How does a small antibody domain hold on to a surface that is greasy in the middle and charged around the rim? That was the problem posed by this site on a polymerase nucleotidyl transferase domain-containing protein from bacterium BMS3Abin04. A proline, leucines and phenylalanines offered surface to bury, while the acidic and basic side chains beside them needed either water or a polar partner.

The target sequence was: MVTRETRLIIKKYILELEKNGLEISKVFLFGSHAYGTPSKDSDIDLLIISPQFDSKDREKYSAILWMATETVDYLIEPIGVGENFFNSNEFSPLLDLVKAKGLEIAA

The starting binder, a nanobody of 117 residues, was: QVQLQESGGGLVQAGGSLRLSCAASGSIFSTFMVGWYRQAPGKQRELVAVIRKSNTYYADSVKGRFTISRDNAKNTVYLQMDSLRPEDTAVYYCNAFDVVLGGANYWGQGTQVTVSS

Here is the predicted structure of the unmutated complex.
């Protein structure tokens, strides 16, 4: 069960990303906060889906992901993935784990 | 470019153990999410275990019997498989996903595990 505090942190992070120009399609929480027993020091593992990660400028948008953790909460561990890869039929440990155990975060 | 090499497969009696290795060349594993998959004859490839940093995940069918681990100095990920059952018989594949670049996906060639009753 995701705590209220963790949900508020994630929502602040999403707002910070959008404020900095990231176009967010979907956000998933995975890792111990989604399906484990998190401690105070557990990373908040987030998968961020954005069409901007399909573009030539993906490094710019990846930098936004990490800069926003400094503003919101350093425990956030973001991974950015494009819509094309997310919607592909490729097997991936990230996508398969998120599909099996991840929690989609409502905007 | 990353190249992955699985090893450690073979024939083992039910109740036995095997340790699979996935060694990487060309880049370091420390920034990758690494998973073991398996594919039994006539079945789809399925995720077995995942490791990223110190975080691990296991499919329900193997939880408590299999242990994934990583040795960053050797650039190698292991799958310790204990209490093996005939239904664990499959080709086991290693996959590495580059979480920093967000889309680079690498596969090994697979290693056969056969568990006899």
């Amino acid at each position: 069960m995701v705590t209220r505090e963790t949900r508020l942190i994630i929502k602040k992070y999403i707002l910070e990303l959008e404020k900095n120009g990231l176009e967010i399609s979907k956000v998933f929480l995975f890792g111990s906060h989604a399906y484990g027993t998190p401690s105070k020091d557990s990373d908040i593992d987030l998968l961020i889906i954005s069409p901007q990660f399909d573009s030539k400028d993906r490094e710019k948008y990846s930098a936004i992901l990490w800069m926003a953790t400094e503003t919101v909460d350093y425990l956030i561990e973001p991974i950015g993935v494009g819509e094309n890869f997310f919607n592909s039929n490729e097997f991936s440990p990230l996508l398969d784990l998120v599909k099996a155990k991840g929690l989609e975060i409502a905007a | 470019q990353v190249q992955l090499q699985e090893s450690g497969g073979g024939l083992v009696q039910a109740g036995g153990s095997l340790r699979l290795s996935c060694a990487a060349s060309g880049s370091i594993f420390s920034t990758f999410m690494v998973g073991w998959y398996r594919q039994a004859p006539g079945k789809q490839r399925e995720l077995v275990a995942v490791i990223r940093k110190s975080n691990t995940y296991y499919a329900d069918s193997v939880k408590g019997r299999f242990t994934i681990s990583r040795d960053n100095a050797k650039n190698t990920v292991y799958l310790q498989m204990d209490s093996l059952r005939p239904e664990d018989t499959a080709v086991y594949y290693c996959n590495a996903f580059d979480v920093v670049l967000g889309g680079a996906n690498y596969w090994g060639q697979g290693t056969q595990v056969t568990v006899s009753s």

All the structures and binding effects here were predicted by computer, and none was measured. Residues are numbered sequentially along each chain, without an antibody numbering scheme.

In the starting model, the nanobody's framework and loops gathered around the target's F91 through L97. CDR2 also reached the target's acidic D45 and E77, and CDR3 stretched toward its I79 and R58. A script chose the swaps, and each mutant was compared with the best design up to that point, which I will call the parent sequence.

## Mutant 1: V99T

We began with V99T in CDR3, where the valine rested against the target's I79. Predicted affinity increased, and this mutant became the parent sequence.

The threonine still lay against I79. It has nearly the shape of valine, with a hydroxyl in place of one methyl, so it may have kept the fit while better suiting a partly exposed spot. No new hydrogen bond appeared to account for the gain.

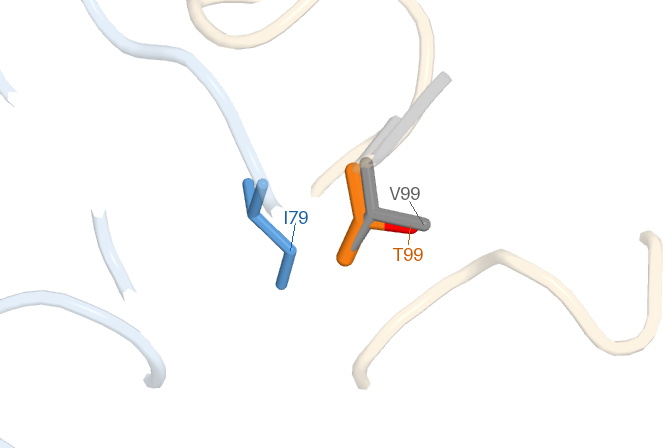
V99T beside the target's I79, with the old side chain in gray, the new one in orange and target residues in blue. Only one of the repeated predictions is pictured each time, with dashes for its possible hydrogen bonds; a bond that most other predictions lack is treated as absent in the text.

## Mutant 2: G35R+R52Y

Next came G35R+R52Y. G35 in CDR1 only grazed the target's P93, while R52 in CDR2 formed salt bridges with the target's D45 and E77. The pair came out far behind in the prediction and was dropped.

The mutant could not be placed on the target with confidence, so there were no new contacts to read. A long, charged arginine might have crowded P93, or the salt bridges might have been missed. This mutant alone could not separate the two.

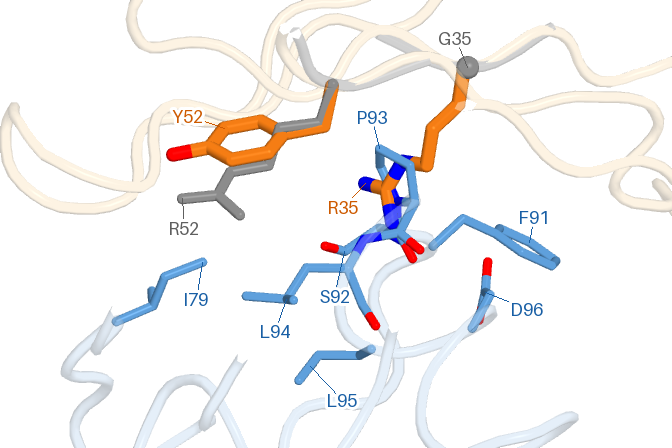
G35R+R52Y laid onto the earlier design's pose, with the target's I79 and F91 through D96.

## Mutant 3: F97L

F97L changed a CDR3 ring that lay against the target's F85, P93 and L94. The mutant was a poorer predicted binder, so phenylalanine stayed.

Leucine reached only L94. It was just as nonpolar, but probably too small to span the patch, and it offered nothing in exchange for the contacts it gave up.

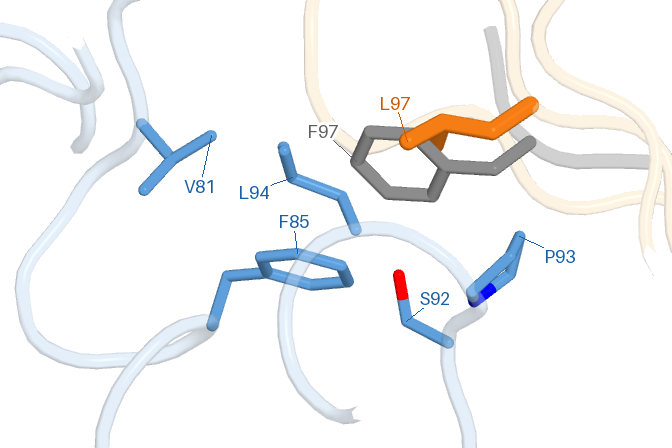
F97L near the target's F85, P93 and L94.

## Mutant 4: G35S+N105E

In G35S+N105E, one swap replaced the glycine at the edge of the target's P93. The other replaced a CDR3 asparagine that hydrogen-bonded to the backbone of the target's F91 and leaned on S92. Predicted binding was weaker, and neither swap was kept.

S35 now pressed against P93, but E105 merely brushed the target's F91 through P93. The binder's V50 and R52 gained contacts, while M33 lost P93 and Y37 lost its hydrogen bond to the target's S92 backbone. Glutamate cannot donate a hydrogen bond as asparagine does, and it brought negative charge near the target's E90. That could have been the cost, though the serine may equally have disturbed the fit.

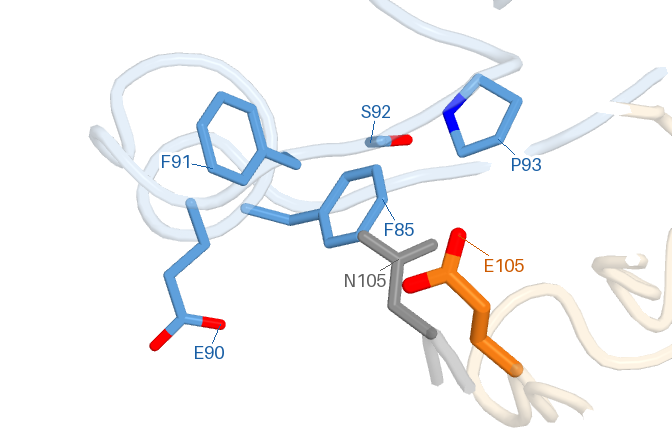
N105E near the target's E90, F91, S92 and P93.

## Mutant 5: F97W

F97W put a larger ring in place of the phenylalanine that covered the target's F85, P93 and L94. Predicted affinity decreased sharply, and the parent sequence stood.

No reliable binding arrangement emerged. My inference is that tryptophan's fused rings were too bulky for this space.

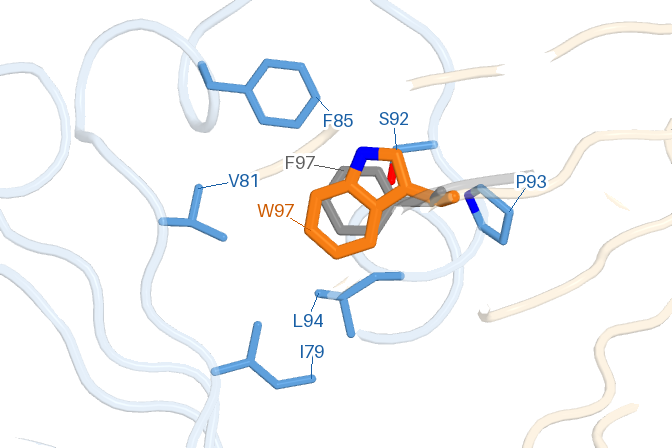
F97W with the target's F85, P93, L94 and their neighbors.

## Mutant 6: F97E

With F97E, that same ring against the target's F85, P93 and L94 gave way to an acid. The mutant ranked about level with the parent sequence and was not adopted.

Glutamate hydrogen-bonded to the target's S92 and to the backbone of L94, and lay against S92 and P93. Elsewhere, the binder's M33 gained the target's L97, Y37 lost its packing with D96, and N105 lost its bond to the F91 backbone. The new polar contacts apparently made up for the ring, so a hydrophobic side chain was not the only way to fill this position.

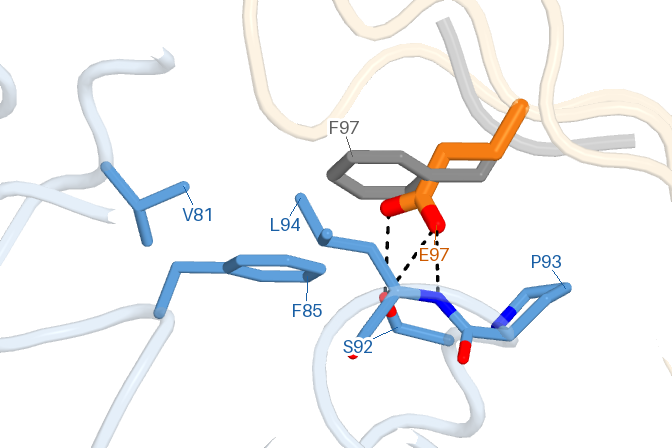
F97E among the target's F85, S92, P93 and L94.

## Mutant 7: G103D+N105F

Both swaps in G103D+N105F lay in CDR3. G103 skimmed the target's F85, and N105 had its hydrogen bond to the F91 backbone and its contact with S92. Predicted binding was essentially unchanged, so the parent sequence remained.

D103 came only faintly into contact with the target's R58, while F105 settled against F85 and E90. New packing may have offset the lost hydrogen bond, although the separate effects of the swaps were unknown.

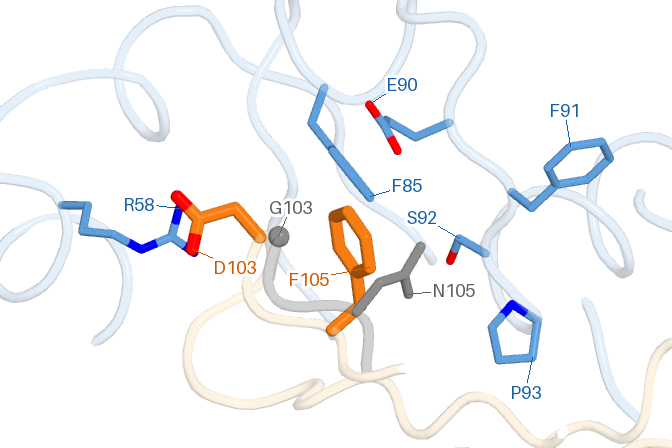
G103D+N105F with the target's R58, F85 and E90 through P93.

## Mutant 8: V50L

V50L lengthened a CDR2 side chain that sat against the target's P93. It ranked far lower in the prediction and was discarded.

Leucine touched both P93 and L97 of the target, while the binder's L47 lost contact with D96. Those changes hardly explained so large a drop. Perhaps leucine, which branches farther from the backbone than valine, fitted awkwardly here.

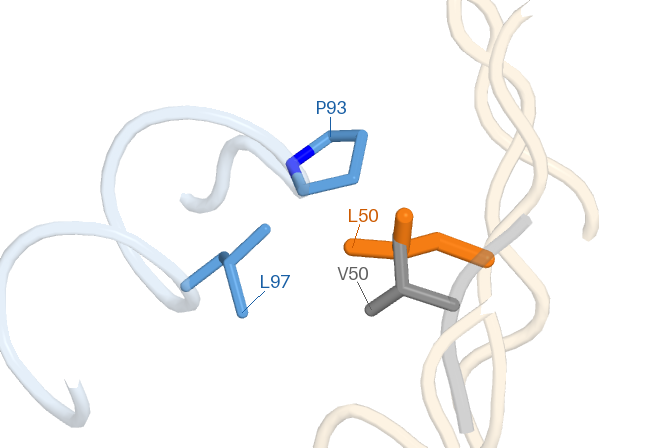
V50L beside the target's P93 and L97.

## Mutant 9: M33Y

M33Y, in CDR1, replaced a methionine lying over the target's P93 and L94. This one came out behind in the prediction, and methionine was retained.

Tyrosine kept L94 and reached the target's I79, but left P93. The binder's F97 picked up S92, and R52 lost its salt bridge to D45. A rigid ring probably followed the surface around P93 less well than the flexible methionine had.

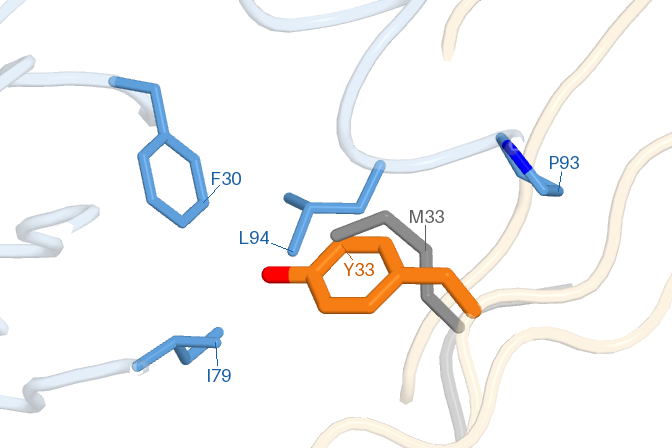
M33Y with the target's F30, I79, P93 and L94.

## Mutant 10: G102K

G102K added a long, charged side chain in CDR3, where glycine had light contact with the target's R58, G80, V81 and F85. Predicted affinity decreased, and the swap was left behind.

K102 hydrogen-bonded to R58 through its backbone, and the binder's L47 gained contact with the target's P93. These gains did not explain the result. The loop may have needed glycine's flexibility, or a positive charge may have been unwelcome near R58.

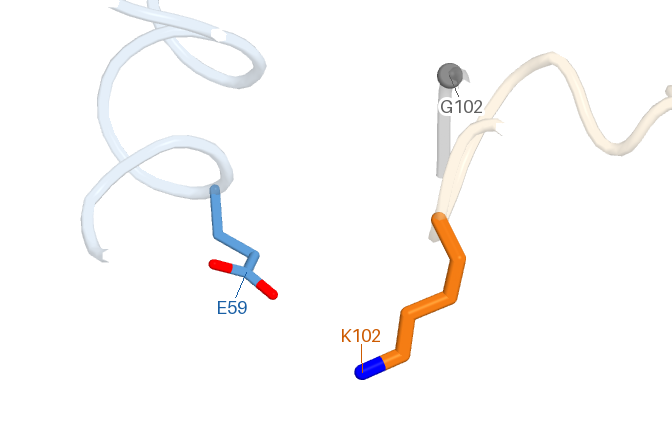
G102K near the target's E59, with the old binder laid onto the new pose.

## Mutant 11: R52Y

R52Y now appeared alone, removing the arginine that paired with the target's D45 and E77. The mutant was a better predicted binder and became the new parent sequence.

Tyrosine lay against the target's F30 and I79, and the binder's M33 also gained F30. Exposed salt bridges often contribute little because water competes for both charges, so covering nonpolar surface was plausibly the better trade. Looking back, the trouble with G35R+R52Y most likely came from the arginine at position 35.

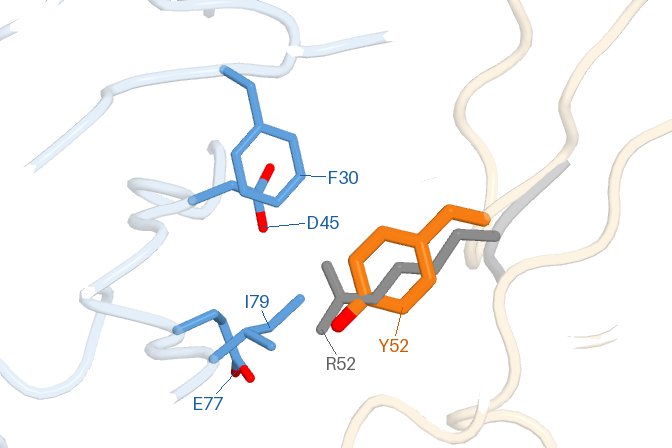
R52Y among the target's F30, D45, E77 and I79.

## Mutant 12: V100I+N105Q

V100I+N105Q extended two CDR3 side chains by a carbon each. V100 had scarcely reached the target's R58, and N105 was hydrogen-bonded to the F91 backbone. Predicted binding was stronger, and both swaps were carried forward.

I100 found the target's W66. Q105 kept the F91 backbone bond, added hydrogen bonds to E90 and S92, and nestled against S92. Extra reach seemed to serve both positions, but neither swap could be credited on its own.

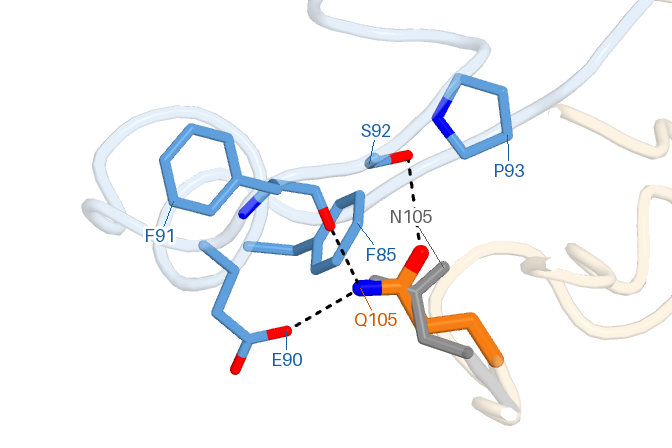
N105Q with the target's E90, F91, S92 and nearby residues.

## Mutant 13: Y57F

Y57F removed the hydroxyl from a CDR2 ring resting on the target's L97 and K101. The prediction hardly moved, and the parent sequence kept its tyrosine.

Phenylalanine made the same contacts, which suggested that the ring did the work and the hydroxyl added little.

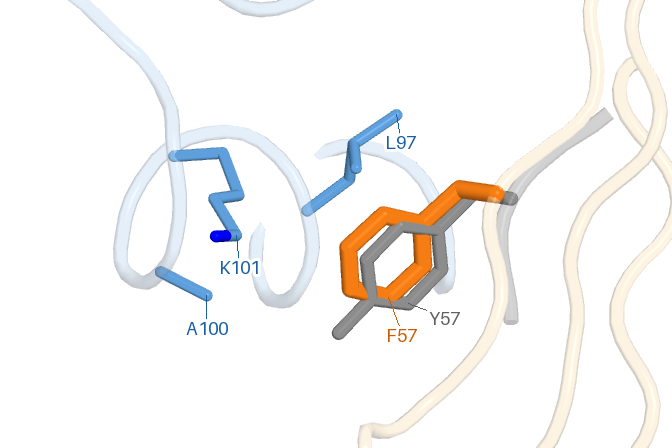
Y57F next to the target's L97, A100 and K101.

## Mutant 14: V50I

V50I revisited the valine against the target's P93. Predicted affinity stayed about the same, and valine was kept.

Isoleucine contacted P93 and L97, just as leucine had. The binder's M33 gained L97, and Y37 lost its packing with D96. Since similar contacts gave such different outcomes, shape was the likelier explanation: isoleucine, like valine, branches right next to the backbone.

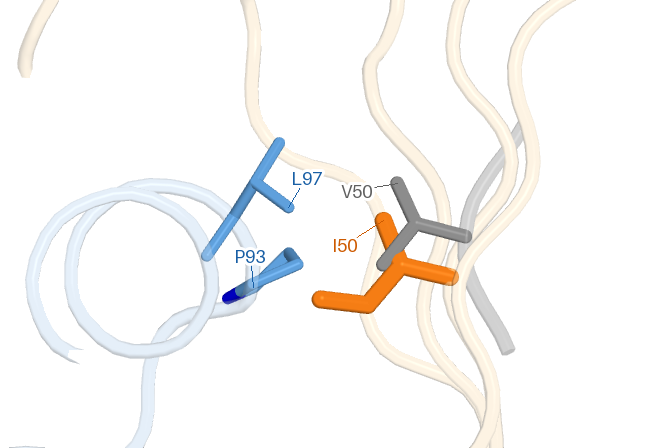
V50I beside the target's P93 and L97.

## Mutant 15: Q105T

Q105T shortened the glutamine that hydrogen-bonded to the target's E90, S92 and F91 backbone. The mutant ranked lower in the prediction, so glutamine stayed.

Threonine rested against the target's F85 and made none of those bonds, and the binder's K53 lost a salt bridge with D45. Although polar, threonine was probably too short to reach glutamine's partners. This single swap supported a real role for Q105 in the model.

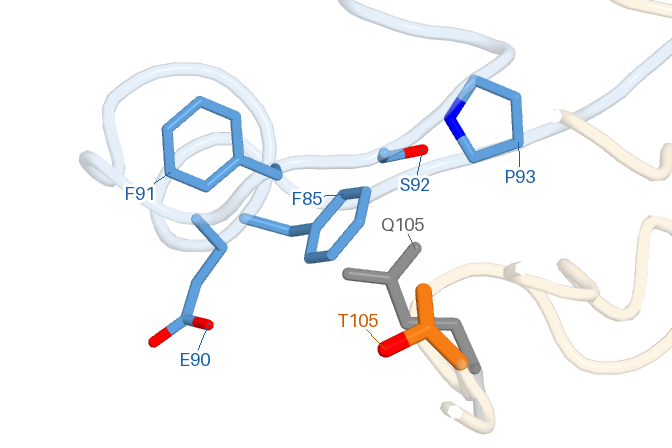
Q105T near the target's F85 and E90 through P93.

## Mutant 16: F97Y

F97Y added a hydroxyl to the ring lying on the target's F85, P93 and L94. Predicted binding weakened, and the swap was not taken.

Tyrosine touched the same residues, so the contacts gave no explanation. Its hydroxyl may have been shielded from water without finding a partner, whereas glutamate at this position had found hydrogen bonds.

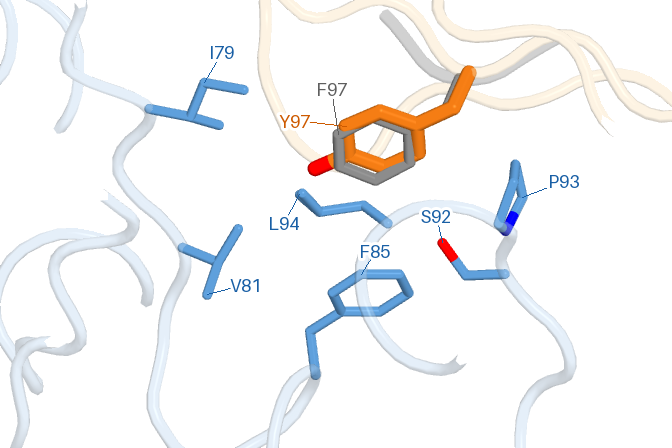
F97Y with the target's F85, P93, L94 and their neighbors.

## What the predictions favored

The best design overall was mutant 12, carrying R52Y+V99T+V100I+N105Q. It ranked far higher in the prediction than the starting nanobody, and its interface was modelled with confidence.

Its sequence was: QVQLQESGGGLVQAGGSLRLSCAASGSIFSTFMVGWYRQAPGKQRELVAVIYKSNTYYADSVKGRFTISRDNAKNTVYLQMDSLRPEDTAVYYCNAFDTILGGAQYWGQGTQVTVSS

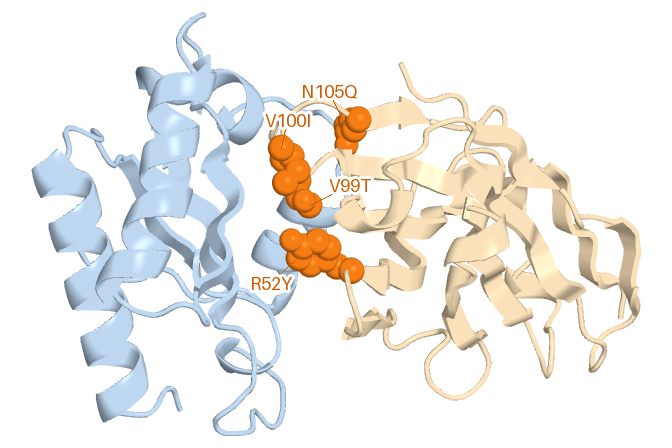
The whole final complex, with the target in pale blue, the binder in pale orange and the side chains that differ from the start as orange spheres.

At the center, the predictions favored a close fit around the target's P93 and L94. On the binder, that meant flexible methionine at 33, valine or isoleucine at 50, and phenylalanine at 97, where a hydrogen-bonding glutamate did about as well. The binder's Y37, R45, L47, N95 and W107 also contacted the target's F91 through D96, but were never varied.

Farther out, they favored tyrosine at binder position 52 and threonine at 99, both against the target's I79, and either tested ring at 57 against L97 and K101. Glutamine at 105 suited the target's polar E90 through S92, and arrived together with isoleucine at 100 against W66. In the final model, the binder's unchanged K53 paired with the target's D43 and D45, and the L101 backbone bonded to R58.

The predictions argued against tyrosine at binder position 33, leucine at 50, leucine, tyrosine or tryptophan at 97, lysine at 102 and threonine at 105. Glycine was the safer choice at 35, though alternatives were tried only in pairs. Above all, they discouraged crowding the target's P93, and favored polar groups long enough to reach a partner at the rim.